Engineer: The target is a bacterial Imm33-like domain-containing protein: MDLKVGISLGVKQGLRPLNGMRVRPESGTSGWYIWAGEVFSDAHDFFVPLHGLHLTDWVPLVIPYLGLPPGSRFLITEEYEDFWNDPALLKI

The starting nanobody, numbered sequentially along its chain, is: QVQLQESGGGLVQPGGSLRLSCAASGDVDSINAIGWYRQSPGKQRELVATIRDDGTIRHVYSVKGRFTISRENAKNAWYLQMNSLKPEDTGVYYCHARFGSVRYSWGQGTQVTVSS

Structure prediction before any mutation:
């Protein structure tokens, strides 16, 4: 199923570490937001939409984590893996 | 706001040890995780180790068994014990705090130099 993710341009640029958070999905979205590097921004254009099938081209490293449920976080590099639950992501 | 200050860096010979400290002030109860990052000359800043507020510890493969991240009982300080240091461990070490879901703070860094 090809659902959309929010992804930052730093991911395509190869910045590390890779961060993910999953909020409650809405129609057509996976709920995933993925960014890279040391800086998070809530600017309106920080995340761009990407169909999930294109993640293999952009950043295949995140693919194994996309099955984690809403409320999940990950922080990963080629040499590092962490994931946990953040219930604050589920608040409306 | 969370403010972080690193200390404990210095010059050591290969095989030596250092203990880095990270002191936090401000809204310290909001900290969910502390990480140590390092930046070697000519390279990007890289993750070294993390400790979450639930006690979970992760180290990158290249430092596993040599470095140990830990927390002081008073909850305002964290440490990176660095043993069996190698020249490739040289760099500026930064403390990094995550608080809330997506808020972060950096320390100013402390220099570690491993050279004979």

All structures and binding effects here are computed predictions, untested by experiment.

What does p.Arg52Phe do in the binder's CDR2?

Analyst: It scores far below the starting design. Arg52 forms a salt bridge with target Asp82 and rests against target Trp84, whereas the variant has no reliable pose. Phenylalanine cannot pair with an acid, which probably accounts for the drop.

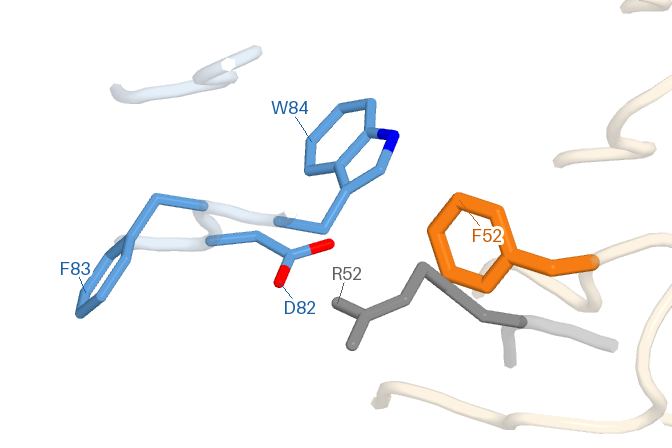
The p.Arg52Phe swap, with the old side chain gray, the new one orange, and target Asp82, Phe83 and Trp84 blue. The close-ups each come from a single predicted structure, whose polar contacts are dashed; the text goes by what most predictions agree on, which may be fewer bonds.

Engineer: What about p.Thr50His + p.Arg52Gly + p.Arg58Thr, all in CDR2?

Analyst: That also scores far below the start. Binder Thr50 hydrogen-bonds to target Tyr80 and lies against it, while both arginines pair with target Asp82. The variant cannot be placed with confidence, and no single swap can take the blame.

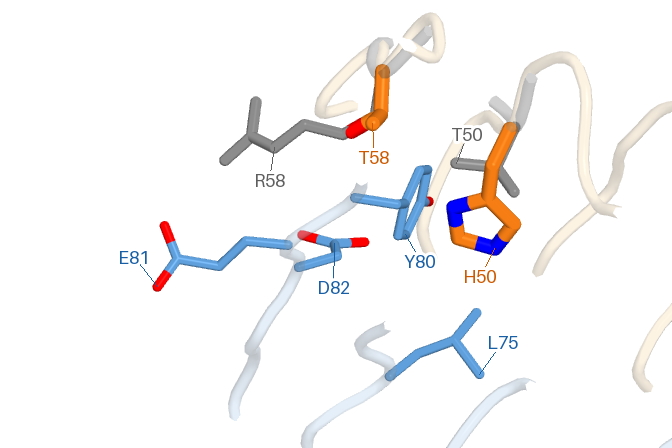
The p.Arg58Thr and p.Thr50His swaps on the earlier pose, with target Tyr80 and Asp82.

Engineer: And p.Val102Ser in CDR3?

Analyst: It scores below the start. Val102 nestles against target Met21, Trp35 and Phe40. With serine the pose is uncertain; a small polar side chain likely suits this hydrophobic patch poorly.

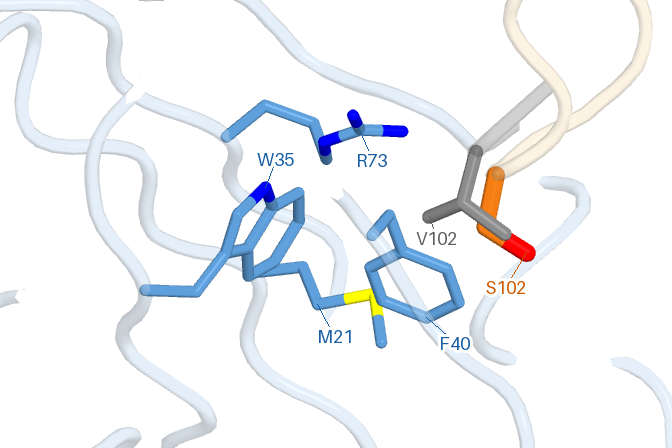
The p.Val102Ser swap beside target Met21, Trp35 and Phe40.

Engineer: How does the charge reversal p.Arg58Asp fare?

Analyst: Far below the start. Arg58 lies against target Tyr80 and Asp82, forms a salt bridge with the latter and hydrogen-bonds to the target's Glu81 backbone. No dependable pose emerges for aspartate, which is shorter and would presumably repel Asp82.

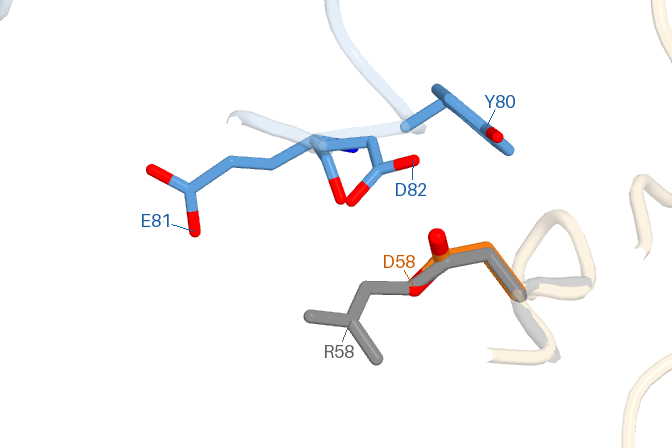
The p.Arg58Asp swap on the earlier pose, with target Tyr80, Glu81 and Asp82.

Engineer: What comes of p.Thr50Trp + p.Arg52Lys + p.Ser101Met?

Analyst: Together they score far below the start, with no clear pose. In CDR3, Ser101 hydrogen-bonds to target Asp86 and, through its backbone, to target Arg73. Lysine keeps the charge at binder position 52, but its different geometry or the added bulk at the other sites could be responsible.

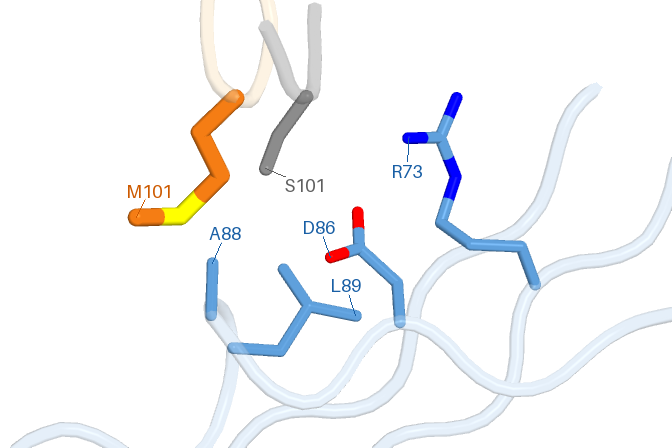
The p.Ser101Met swap near target Arg73 and Asp86.

Engineer: And p.Arg52His + p.Arg98Ile + p.Ser101Ala?

Analyst: This step scores far below the start too. Arg98, in CDR3, touches target Trp84 but sits near the like-charged target Arg73. Any relief of that repulsion seems outweighed by what the swaps remove, though the uncertain pose hides the details.

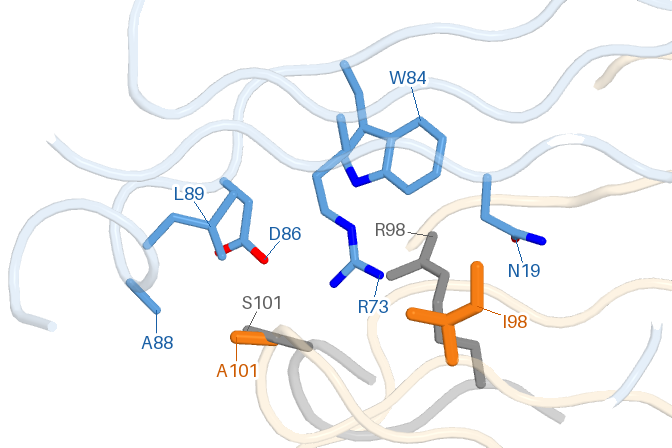
The p.Ser101Ala and p.Arg98Ile swaps with target Arg73, Trp84 and Asp86.

Engineer: What does p.Thr50Ser do alone?

Analyst: It scores about level with the start and is not kept. Serine retains the hydrogen bond to target Tyr80 but loses the packing, suggesting that threonine's methyl group adds little.

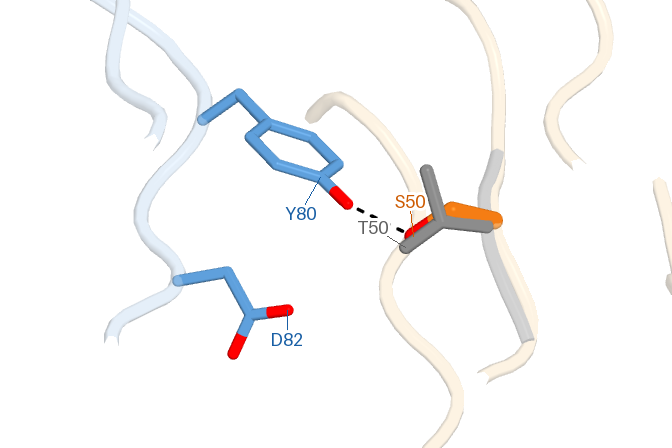
The p.Thr50Ser swap beside target Tyr80 and Asp82.

Engineer: How about p.Thr50Leu + p.Arg52Gln + p.Tyr104Asn?

Analyst: The combination scores far below the start. Tyr104, in CDR3, leans on target Phe40 and hydrogen-bonds to target Arg73. The binder loses that ring, the Thr50 hydroxyl and the Arg52 charge at once, leaving the pose unresolved and their effects inseparable.

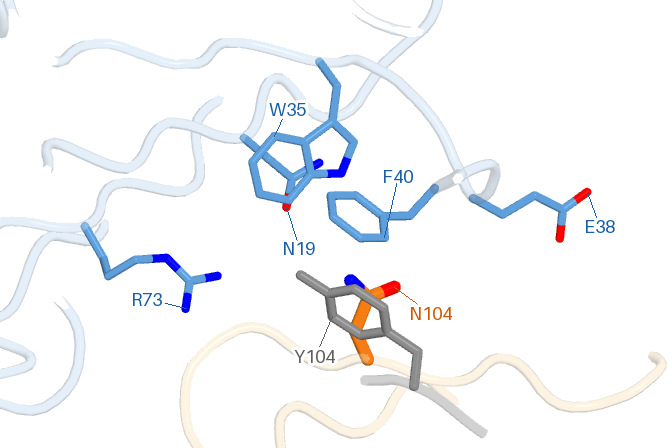
The p.Tyr104Asn swap with target Trp35, Phe40 and Arg73.

Engineer: And p.Arg103Gly in CDR3?

Analyst: It scores above the start and becomes the best design so far, so Gly103 carries forward. Neither residue contacts the target consistently, so the contacts do not explain the gain. Glycine might let the loop bend more favorably.

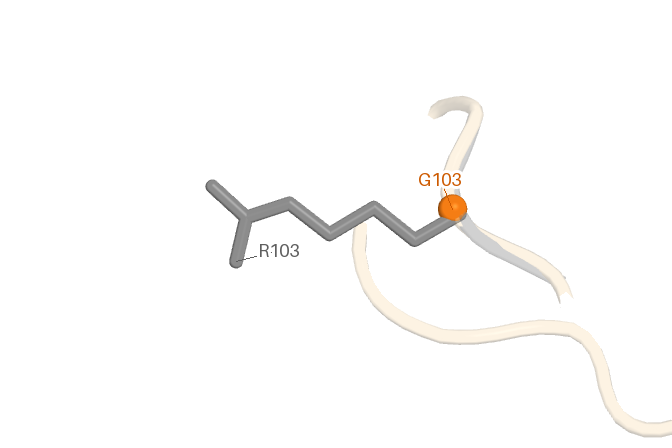
The p.Arg103Gly swap, with no target residue close enough to draw.

Engineer: On that background, what does p.Arg52Phe + p.Val102Gly + p.Tyr104Phe do?

Analyst: It scores far below the best design so far and lacks a trustworthy pose. A ring remains at binder position 104 to meet target Phe40, but Arg52 and Val102 are gone, and replacing either alone is already costly in the starting design.

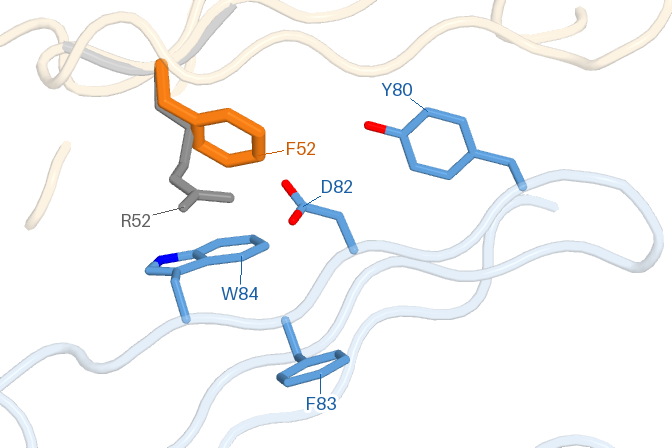
The p.Arg52Phe swap on the earlier pose, with target Asp82 and Trp84.

Engineer: What about p.Tyr104Asp by itself?

Analyst: That scores below the best design so far. Tyrosine lies against target Phe40, whereas aspartate only grazes target Glu38. Trading aromatic packing for an acid near another acid is the likely cost.

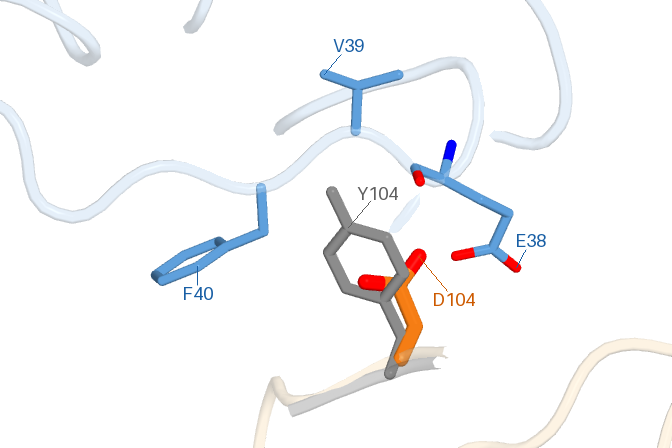
The p.Tyr104Asp swap beside target Glu38, Val39 and Phe40.

Engineer: How does p.Asn32Lys in CDR1 fare?

Analyst: Far below the best design so far. Asn32 has no persistent target contact, yet lysine leaves the pose in doubt. The contacts offer no explanation.

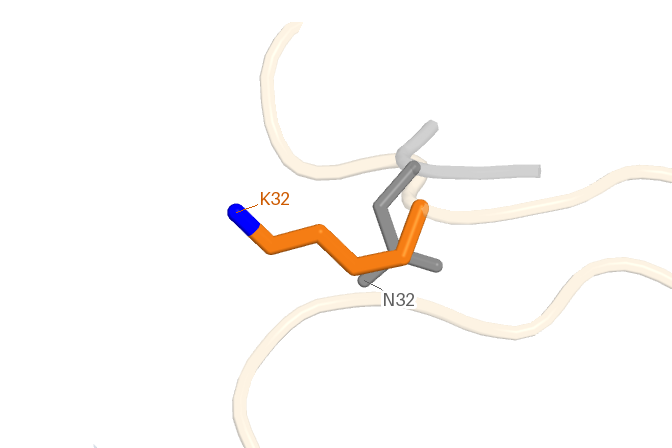
The p.Asn32Lys swap, with no target residue within drawing range.

Engineer: And p.Thr50Ile + p.Arg52Lys + p.Ser101His?

Analyst: These score far below the best design so far, without a reliable pose. The hydroxyls that bond to target Tyr80 and Asp86 disappear along with Arg52, so lysine again cannot be judged separately.

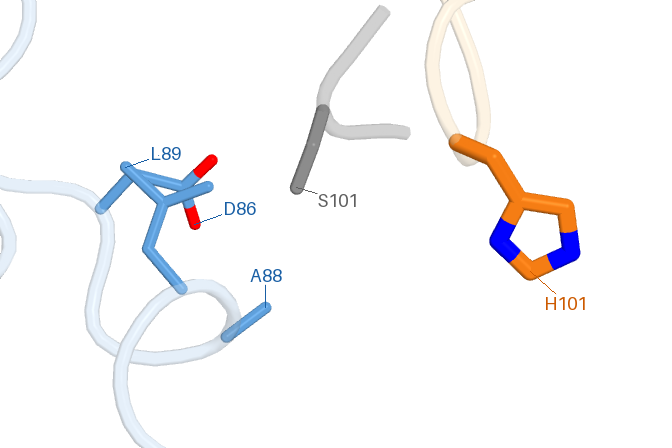
The p.Ser101His swap on the earlier pose, with target Asp86, Ala88 and Leu89.

Engineer: What does reversing a CDR3 charge with p.Arg98Glu do?

Analyst: It scores far below the best design so far. Glutamate might be expected to attract target Arg73, but no convincing pose results. Arginine's packing against target Trp84, or its wider charge environment, may matter more than that like-charged neighbor.

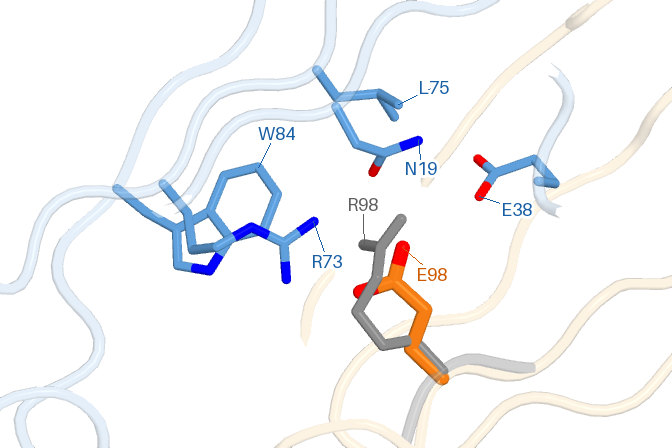
The p.Arg98Glu swap on the earlier pose, with target Glu38, Arg73 and Trp84.

Engineer: What comes of p.Thr56Ile + p.Ile57Pro + p.Ser101Thr?

Analyst: This step scores far above the best design so far, and all three swaps carry forward. CDR2 positions 56 and 57 make no lasting target contact before or after. Thr101 keeps the backbone bond to target Arg73 but lacks serine's bond to target Asp86.

Elsewhere, the binder's framework engages target Glu79: Val60 settles against it, and Tyr61 forms backbone hydrogen bonds with it. Binder Arg58 loses its bond to target Glu81, and binder Arg98 its packing against target Trp84. Proline may reshape CDR2 and shift the fit, but no swap can be credited individually.

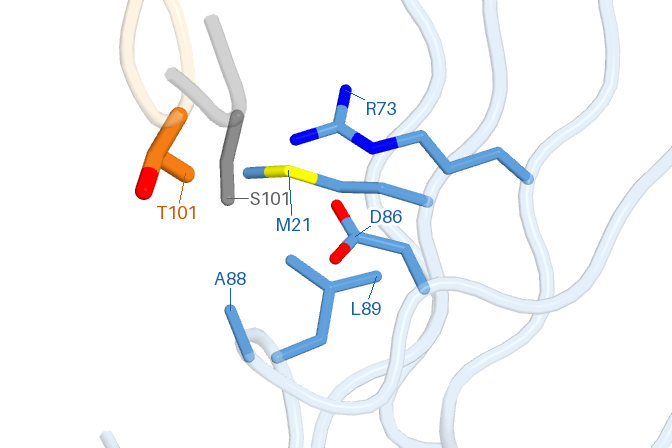
The p.Ser101Thr swap with target Met21, Arg73 and Asp86.

Engineer: From there, how does p.Arg52Ser + p.Arg58Tyr + p.His59Ser do?

Analyst: It scores far below the best design so far, and its placement is uncertain. His59, also in CDR2, only brushes target Tyr80, so losing the arginines that pair with target Asp82 is the likelier cause.

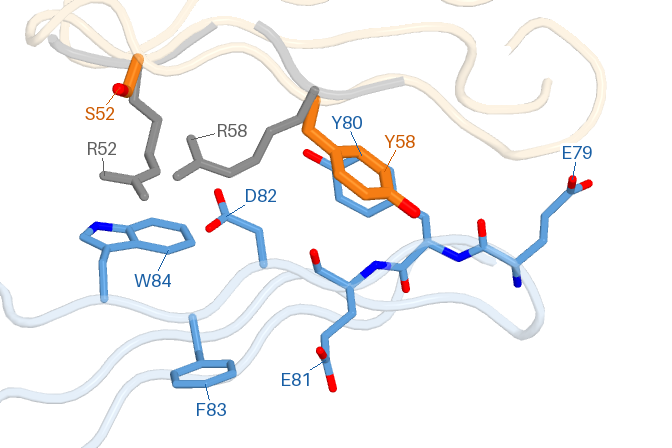
The p.Arg58Tyr and p.Arg52Ser swaps on the earlier pose, with target Tyr80, Asp82 and Trp84.

Engineer: And p.Arg52Phe alone on this background?

Analyst: It scores far below the best design so far. Arg52 still meets target Asp82 and Trp84, and phenylalanine again gives no dependable pose. The added framework contacts apparently cannot compensate.

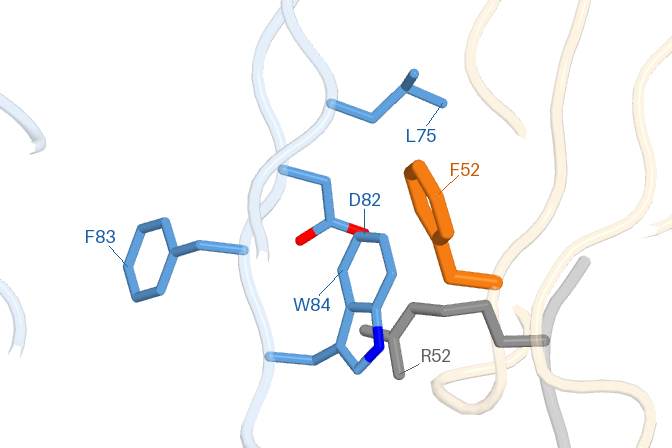
The p.Arg52Phe swap near target Leu75, Asp82 and Trp84.

Engineer: What about p.Val102Phe?

Analyst: That scores below the best design so far. Phenylalanine keeps contact with target Met21 and Phe40 and reaches Ile92, but loses Trp35. Binder Gln44 gains contact with target Leu15, while binder His96 parts from target Glu38. The larger ring may displace the binder.

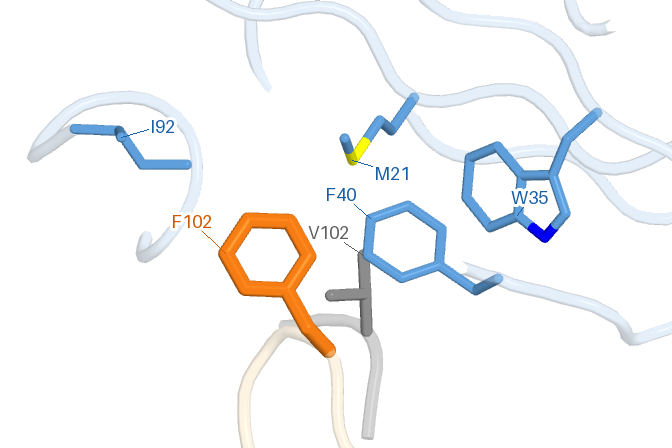
The p.Val102Phe swap with target Met21, Trp35, Phe40 and Ile92.

Engineer: Which design is best overall?

Analyst: The one carrying p.Thr56Ile + p.Ile57Pro + p.Ser101Thr + p.Arg103Gly, which scores far above the start and has a confidently predicted interface: QVQLQESGGGLVQPGGSLRLSCAASGDVDSINAIGWYRQSPGKQRELVATIRDDGIPRHVYSVKGRFTISRENAKNAWYLQMNSLKPEDTGVYYCHARFGTVGYSWGQGTQVTVSS

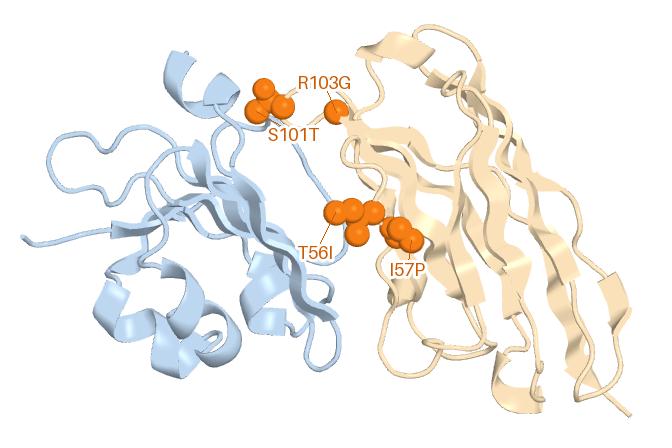
The whole final complex, with the target pale blue, the binder pale orange and the swapped side chains as orange spheres.

Engineer: What does this target want from a binder?

Analyst: The predictions favor arginines at binder positions 52 and 58, pairing with target Asp82 and lying against its neighbors Trp84 and Tyr80. A small hydroxyl side chain at binder position 50, threonine or serine, suits target Tyr80.

In CDR3, they favor compact, hydrophobic Val102 on the target's Met21, Trp35 and Phe40 patch, with the ring of binder Tyr104 alongside. They also favor keeping binder Arg98, which in the final model hydrogen-bonds to target Asn19 and forms a salt bridge with target Glu38, a possible reason glutamate fares poorly there.

The framework extends the interface: binder Tyr37 and Trp106 meet target Glu38, binder Leu47 meets target Tyr80, and binder positions 60 to 62 engage target Glu79.

The predictions argue against replacing the binder's Arg52, and against acids at 58, 98 or 104, serine or phenylalanine at 102, and lysine at 32. They favor preserving the anchoring side chains while adjusting the loops around them, with Gly103 and the combination of Ile56, Pro57 and Thr101.